# Reshaping a nanobody against GltR

A phenylalanine sits in a loop between helices of GltR, an HTH-type transcriptional regulator from Rhodobacterales. Around it lie small aliphatic side chains and a mix of charges, and this surface is the target for a 122-residue nanobody.

Target sequence, possibly one domain of the protein: MDISLIKTFIEVARTGSFVAASSRLFVTQSAVSLRIQRLEDSLGHPLFIRSKAGAVLTPEGTQFERYALSLLKIWEEARQQISIPEGYTRAFYVGAEYSLWPLLGFAGWTPYRGPCPN

Starting nanobody: QVQLQESGGGLVQAGGSLRLSCAASGTSFRFASWGWYRQAPGKERELVAGIQSDGDTYYADSVKGRFTISRDNAKNTVYLQMNSLKPEDTAVYYCAVKEESGYVLRGDEIYWGQGTQVTVSS

Predicted starting complex, target first:
């Protein structure tokens, strides 16, 4: 699974248009179409209904959208955490999030903390 | 405030070359993606080339093999090398940049330059 597939799915869902999504991603329309096809093949379901008016989510696409947003959020947080310069830590930021739910997962990823990660 | 400055445009004979540059100032991008767009009179703005934060590149079919996008992350700058120019390449060229990591945490605003004219004469 390439994270670019997830980013592309979200852009098409947001804009309702393969053309508009390609413009926001700085890629060609053919790249957008290929990425969406690869994602749909990987999931085994069409995610969009394509028409002259644009692109609309299927029921499976609507269901997948929540997971796609969570995957992107986790990916973006991970990229940022591993890019923090030596000598700095995001422990304050992570600690603030964990102080409210030491044993629970919320929507999206949370870093491991203590003996009972969720 | 983020500002993009294009340079390197001008008048060139068909078959010639130009190198466009675009420097961003006013912020640091962690995982920048860049695009070059162009707009000819009476036409819609179109993607010419894009470069993703991981280095993947994308080109319009009309420029493949003739144009090369590249970047220098340390200088916060994107380049477009344009070879074998044709009169059909005449347009205002715009650079664009966005932070790939900003969707949820930083926003995903696209910043645009003011454009640079490229004119290719017969």
């Amino acid at each position: 699974m390439d994270i670019s597939l997830i980013k592309t799915f979200i852009e098409v869902a947001r804009t309702g248009s393969f053309v508009a999504a390609s413009s926001r991603l700085f890629v060609t329309q053919s790249a957008v179409s290929l990425r969406i096809q690869r994602l749909e093949d990987s999931l085994g379901h069409p995610l969009f209904i394509r028409s002259k008016a644009g692109a609309v989510l299927t029921p499976e696409g609507t269901q997948f959208e929540r997971y796609a947003l969570s995957l992107l959020k986790i990916w973006e947080e991970a990229r940022q955490q591993i890019s923090i310069p030596e000598g700095y830590t995001r422990a304050f930021y992570v600690g603030a999030e964990y102080s409210l739910w030491p044993l629970l997962g919320f929507a999206g990823w949370t870093p491991y903390r203590g003996p009972c990660p969720n | 405030q983020v500002q993009l400055q294009e340079s390197g445009g001008g008048l060139v004979q068909a078959g010639g070359s130009l190198r466009l540059s675009c420097a961003a100032s006013g912020t640091s991008f962690r995982f920048a993606s860049w695009g070059w767009y162009r707009q000819a009179p009476g036409k819609e703005r179109e993607l010419v080339a894009g470069i993703q934060s991981d280095g993947d590149t994308y080109y319009a079919d009309s420029v493949k093999g003739r144009f090369t996008i590249s970047r220098d992350n340390a200088k916060n700058t994107v380049y477009l090398q344009m070879n074998s120019l044709k009169p059909e390449d005449t347009a205002v060229y715009y650079c664009a940049v966005k932070e790939e990591s900003g969707y949820v945490l930083r926003g995903d605003e696209i910043y645009w330059g003011q454009g640079t004219q490229v004119t290719v004469s017969s």

All structures and outcomes here are computed rather than measured, with each sequence change judged by how a structure prediction model scores the interface. Numbering is sequential along each chain, and substitutions are always in the binder.

That phenylalanine is the target's Phe26. At the start, the binder surrounds it with Ser33, Tyr37, Leu47, Ala96, Lys98 and Ile110, drawing on its framework and the CDR1 and CDR3 loops. This design is the first running best.

## 1. What does Y58W do?

It ranks lower than the starting design. In CDR2, Tyr58 packs against the target's Val27 and Ala31 and hydrogen bonds to Arg35. Tryptophan keeps the packing but moves its hydrogen bond to Thr28, while the binder's Asp54 ends up near the target's Asp2. The larger ring, or that meeting of negative charges, may be the cost.

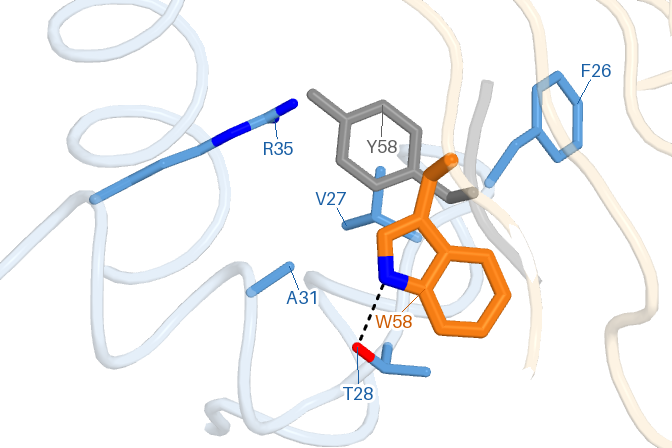
Y58W, with the old side chain in gray, the new one in orange, and target residues including Val27, Thr28 and Arg35 in blue. Throughout, dashed lines are the polar contacts of just the one model drawn; the description keeps to bonds found in a majority of the models.

## 2. What comes of R30S, K98I and S101T?

The modelled interaction gets much weaker. Lys98 in CDR3 forms a salt bridge with the target's Glu11 and a hydrogen bond to the Arg24 backbone. Isoleucine can make neither and retains only the packing on Phe26. Positions 30 and 101 had only glancing contacts, so the loss at 98 is the likeliest cause, though it is not isolated.

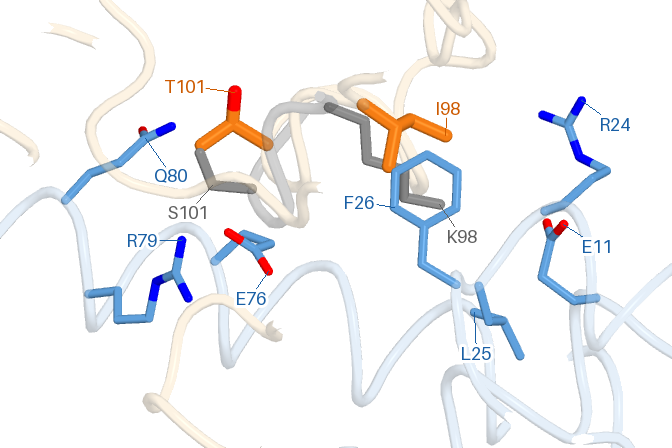
K98I and S101T with the target's Glu11, Arg24, Phe26 and Glu76.

## 3. How do Y58D, S101G and G102Y fare?

The design ranks higher and becomes the running best. Asp58 hydrogen bonds to both the side chain and backbone of the target's Thr28, and the binder's Asp56 picks up a salt bridge with Arg35. In CDR3, Gly101 stays marginal, but Tyr102 lays a ring against the target's Leu69 and Leu72, where glycine offered nothing, and its backbone bonds to Glu76. Either region could account for the gain.

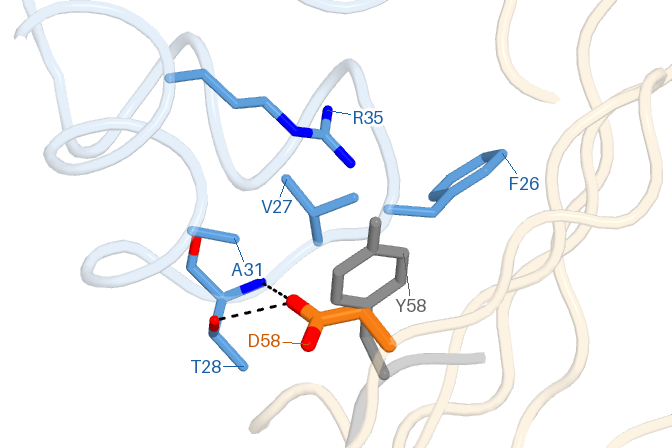
Y58D with the target's Val27, Thr28, Ala31 and Arg35.

## 4. What about G101N, V104S and D108S?

The ranking holds about level, so these CDR3 substitutions are not kept. Ser108 gives up the aspartate's salt bridges with the target's Arg14 and Arg24 but retains a backbone bond to Arg24. Ser104 adds a backbone bond to Arg14, and Asn101 only grazes Glu76. The lost bridges may be dispensable, or offset.

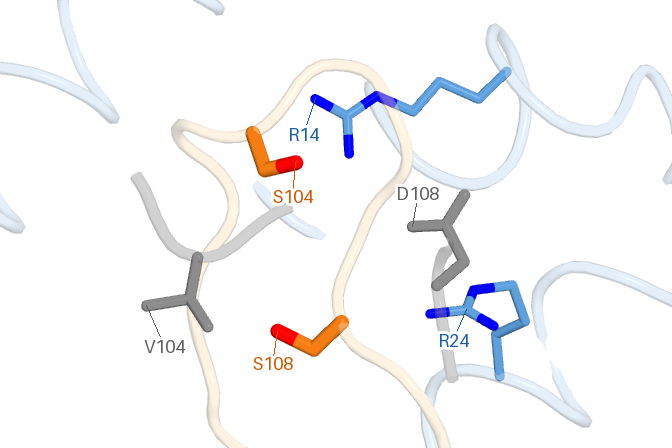
D108S and V104S with the target's Arg14 and Arg24.

## 5. What does Q52D change?

It is superior by the score and is carried forward. Gln52 in CDR2 hydrogen bonded to the backbone of the target's Leu25, whereas aspartate forms a salt bridge with Lys7. The binder's Ser53 and Asp54 also engage Lys7, and Asp54 bonds to Trp75. This cluster around a positive charge apparently outweighs losses elsewhere, including the bond from the binder's Tyr37 to the target's Ser23.

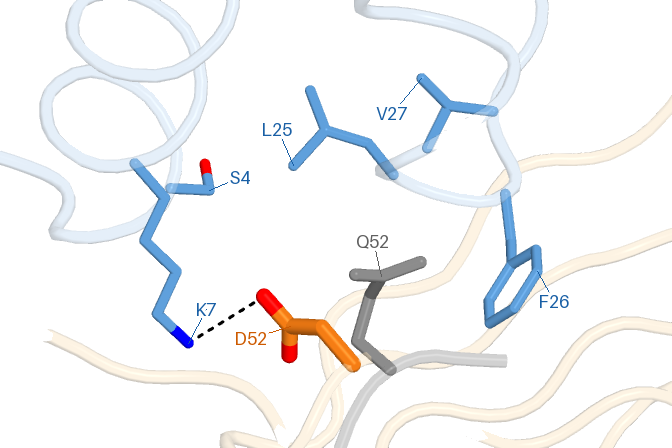
Q52D with the target's Ser4, Lys7 and Leu25.

## 6. What follows from R30T, G35S and G50I?

The design ranks far lower, and the model cannot place it with confidence. The binder's Arg30 only brushed the target's Gln80, while Gly35 in CDR1 and Gly50 in CDR2 lay at the edge of Phe26. Side chains replacing those glycines might crowd the ring, but there is no reliable structure to check.

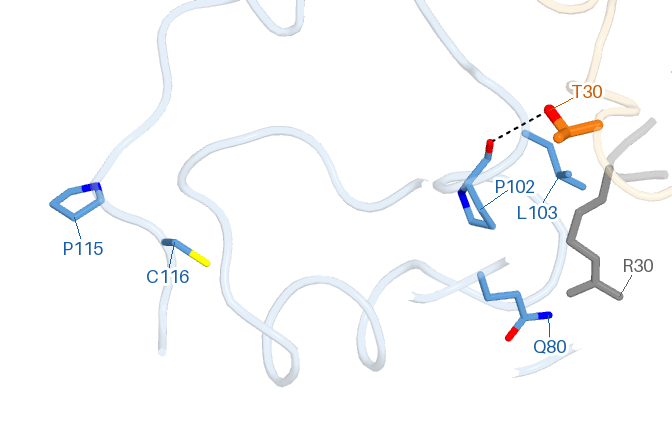
R30T with target residues including Gln80, Pro115 and Cys116.

## 7. How do W34A, D56E and K98R compare?

They score about even with the running best, which stays. Arg98 gains a salt bridge with the target's Glu11 and a bond to the Arg24 backbone, while the longer Glu56 loses the aspartate's bridge to Arg35. These effects may cancel. Position 34 in CDR1 only skims Phe26 with either side chain.

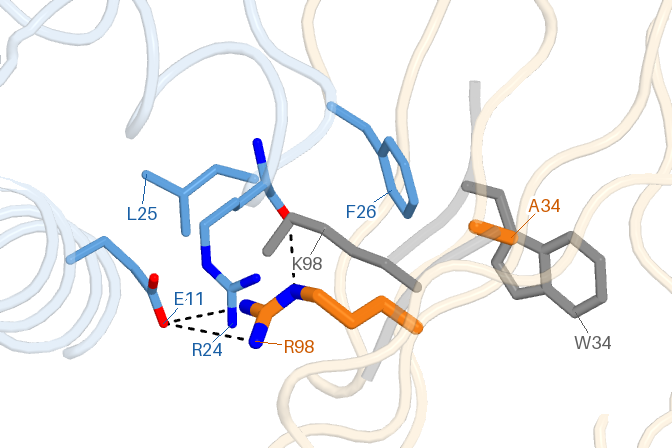
K98R and W34A with the target's Glu11, Arg24 and Phe26.

## 8. What is the effect of S33A, G101S and Y103G?

The modelled interaction is essentially unchanged, and none is kept. Ala33 packs on the target's Phe26 as serine did. Removing the Tyr103 ring from CDR3 costs contacts with the target's Lys73 and Glu77, but Ser101 and the Gly103 backbone both bond to Glu76, perhaps compensating.

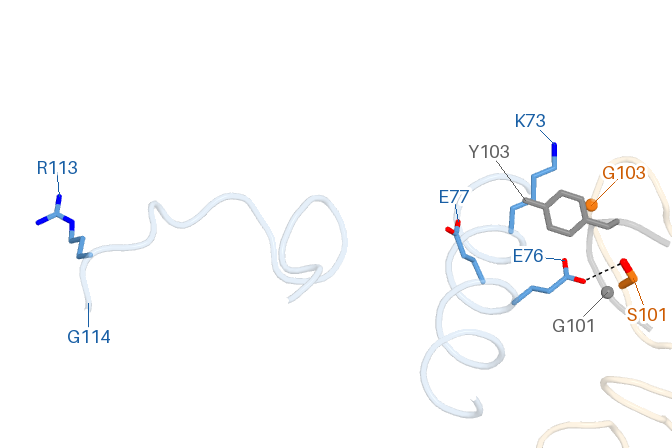
Y103G and G101S with the target's Lys73, Glu76 and Glu77.

## 9. Where do F31N, D58Y and Y102P rank?

They fall far below the running best. Tyr58 lacks the aspartate's bond to the backbone of the target's Thr28. Pro102 loses the contact with Leu69 and the backbone bond to Glu76, consistent with proline having no amide hydrogen to donate. In CDR1, Asn31 replaces packing on Arg79 with hydrogen bonds to Glu76 and Arg79. Any of these could contribute.

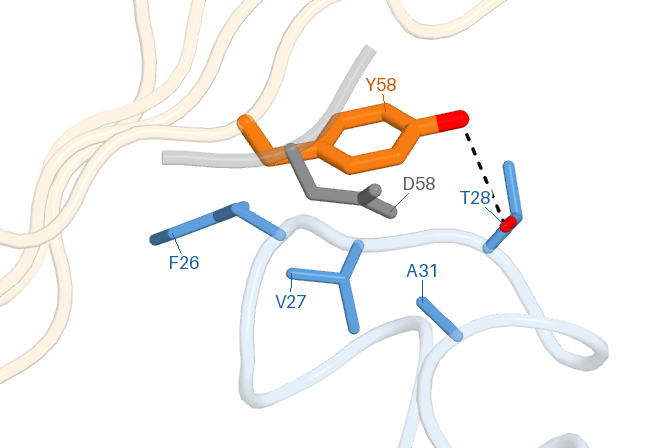
D58Y with the target's Val27, Thr28 and Ala31.

## 10. What happens with W34F, D58K and Y102P?

The result is far inferior by the score, with no dependable docking. Lysine reverses the charge of a residue that bonded to the target's Thr28, and proline removes the ring that rested on Leu69, Leu72 and Lys73. Both are plausible causes, although Phe34, replacing a residue with little target contact, cannot be excluded.

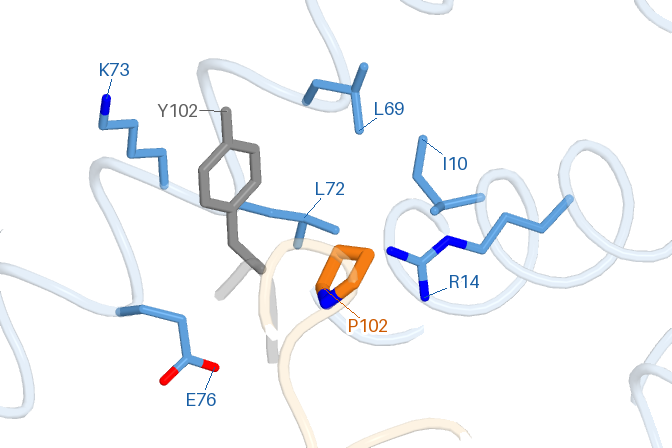
Y102P with the target's Leu69, Leu72, Lys73 and Glu76.

## 11. What do F31D, D56G and Y102P bring?

The modelled interaction weakens. Asp31 forms a salt bridge with the target's Arg79 but sits near the negative Glu76. Gly56 loses the bridge to Arg35, Pro102 hardly reaches the target, and the binder's Asp52 lets go of Lys7. The new charge pair seems too little to cover these losses.

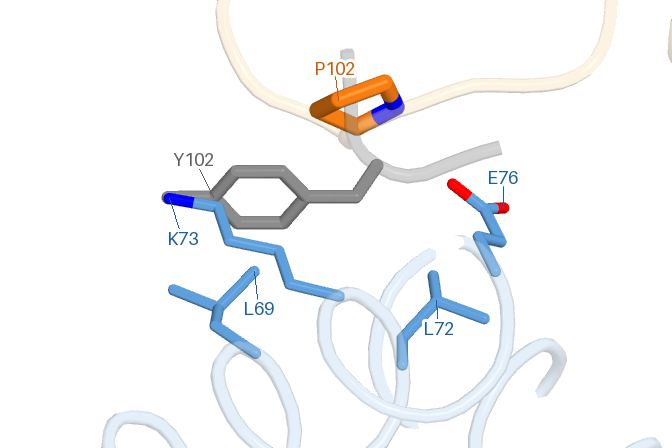
Y102P with the target's Leu69, Leu72, Lys73 and Glu76.

## 12. How does the binder take D52T, D56G and L105Y?

It ranks lower, and its pose shifts. Thr52 and Gly56 give up the salt bridges to the target's Lys7 and Arg35, and the binder's Ser53 and Asp54 also leave Lys7. Tyr105 in CDR3 makes no lasting contact where leucine made faint ones. The pattern suggests that CDR2's acids help anchor the binder.

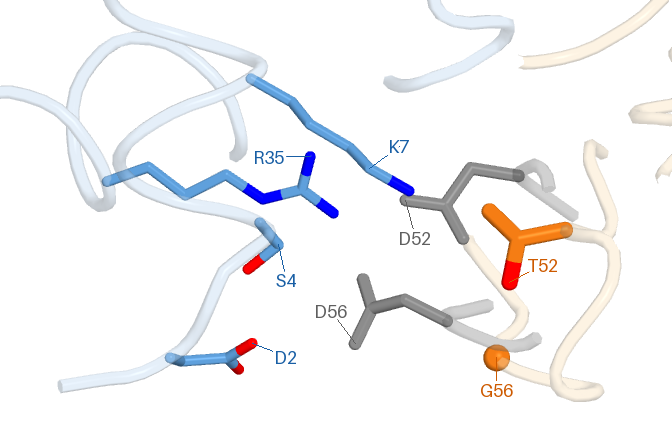
D56G and D52T with the target's Asp2, Ser4, Lys7 and Arg35.

## 13. What results from F31N, Y102R and R106K?

The ranking hardly moves, so the running best stands. Asn31 hydrogen bonds to the target's Arg79 instead of packing on it, and Lys106 drops a marginal contact with Arg14. Arg102 loses the tyrosine's packing and its bond to Glu76, and the contacts do not explain why this is tolerated. It does suggest that proline's trouble at 102 could lie in backbone shape.

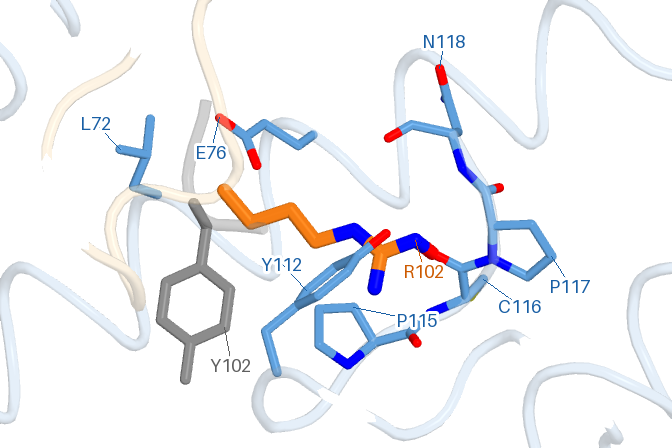
Y102R with target residues including Leu72, Glu76 and Asn118.

## 14. What about S33A, G101R and L105K?

Neither design is superior by the score, and the substitutions are dropped. Ala33 still packs on the target's Phe26, and Lys105 has no stable partner. The backbones of Arg101 and Tyr102 bond to the target's Arg14, while the tyrosine trades Leu69 and Lys73 for Lys7. This part of CDR3 appears to have several comparable arrangements.

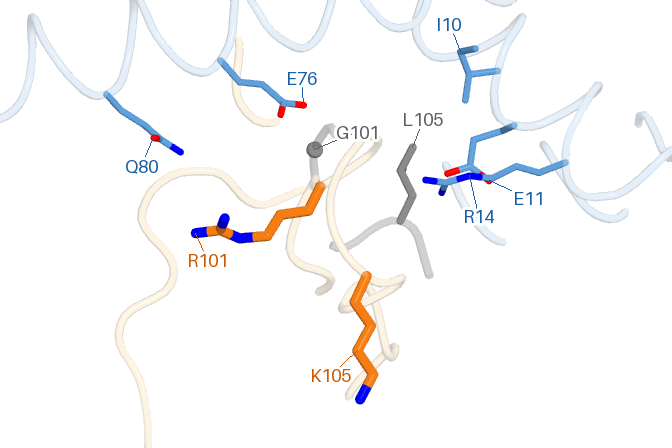
G101R and L105K with the target's Ile10, Arg14 and Glu76.

## 15. How do R30S, T57V and E100V fare?

This combination ranks lower. Glu100 in CDR3 forms a salt bridge with the target's Lys7, which valine cannot replace. Position 30 had only a faint contact and position 57 in CDR2 no steady one, so the missing charge is the most plausible explanation.

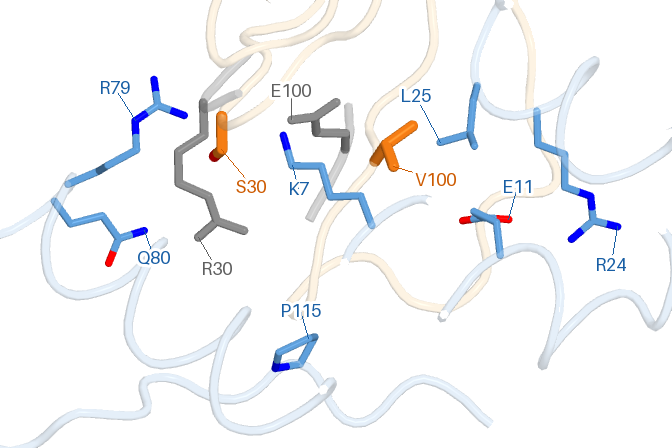
E100V and R30S with the target's Lys7, Glu11 and Gln80.

## 16. What does K98R do alone?

It leaves the modelled interaction about as strong and is not kept. Like lysine, arginine packs on the target's Arg24 and Phe26 and sits near Arg24's positive charge. It adds a bond to the Arg24 backbone, while the binder's Tyr102 slips off Lys73. Either long, basic side chain seems to suit.

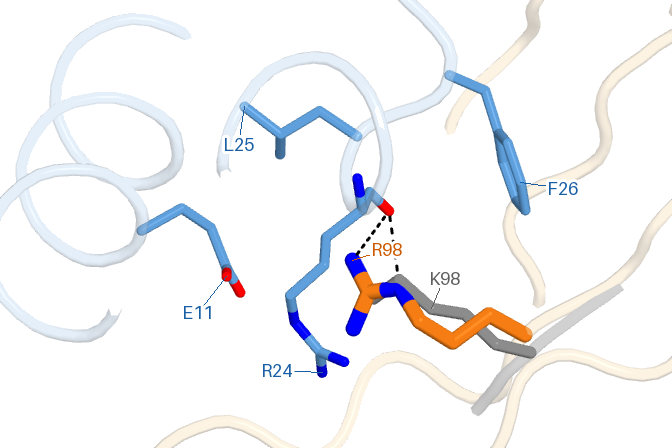
K98R with the target's Glu11, Arg24 and Phe26.

## 17. What does D58R do?

The modelled interaction becomes far weaker. Arginine still packs on the target's Val27 and Ala31, but it loses the hydrogen bonds to Thr28 and brings a positive charge close to Arg35 and Arg38. Repulsion probably compounds the lost bonds, which would also fit the result with lysine in trial 10.

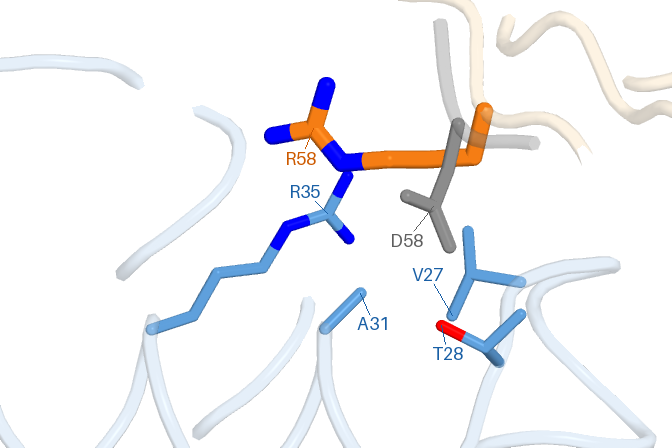
D58R with the target's Val27, Thr28, Ala31 and Arg35.

## 18. What comes of A32S, K98R and D108S?

The design ranks higher and takes over as the running best. Arg98 bridges to the target's Glu11 and bonds to the Arg24 backbone, while Ser108 exchanges a salt bridge with Arg24 for hydrogen bonds. Position 32 in CDR1 has no steady contact before or after, though the binder's Arg30 now bonds to Gln80. K98R was neutral alone and D108S appeared in a neutral trial, so the gain may need the combination.

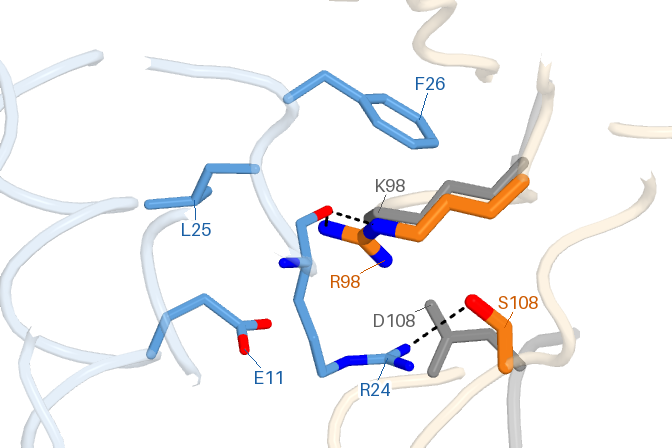
K98R and D108S with the target's Glu11, Arg24 and Phe26.

## What GltR wants from a binder

The overall best design carries A32S, Q52D, Y58D, K98R, S101G, G102Y and D108S. It ranks far above the start, with a confidently predicted interface.

Final sequence: QVQLQESGGGLVQAGGSLRLSCAASGTSFRFSSWGWYRQAPGKERELVAGIDSDGDTDYADSVKGRFTISRDNAKNTVYLQMNSLKPEDTAVYYCAVREEGYYVLRGSEIYWGQGTQVTVSS

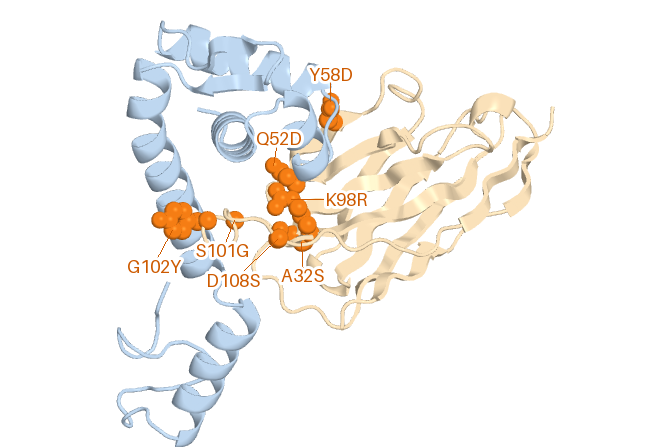
The final complex, with the target in pale blue, the binder in pale orange, and side chains that differ from the start as orange spheres.

The predictions favor keeping the pocket around the target's Phe26, lined by the binder's Tyr37, Leu47, Ala96 and Ile110, with serine or alanine at 33. Position 98 does best with lysine or arginine, long enough to pack on the ring and reach the target's Glu11 or the Arg24 backbone.

They also favor acidic binder residues along the target's basic edge: Asp52, Asp54 and Glu100 facing Lys7, Asp56 facing Arg35, and a compact Asp58 bonding to Thr28. The clearest single-substitution evidence supports aspartate at 52 and argues against arginine or tryptophan at 58.

Positions 101 to 106 of CDR3 look more forgiving. Tyr102 fits the target's Leu69 and Leu72, but a design with arginine there ranks about as well. Proline at 102, isoleucine at 98, loss of the acids at 56 or 100, and larger residues at 35 and 50 are best avoided, although each was tried only alongside other substitutions.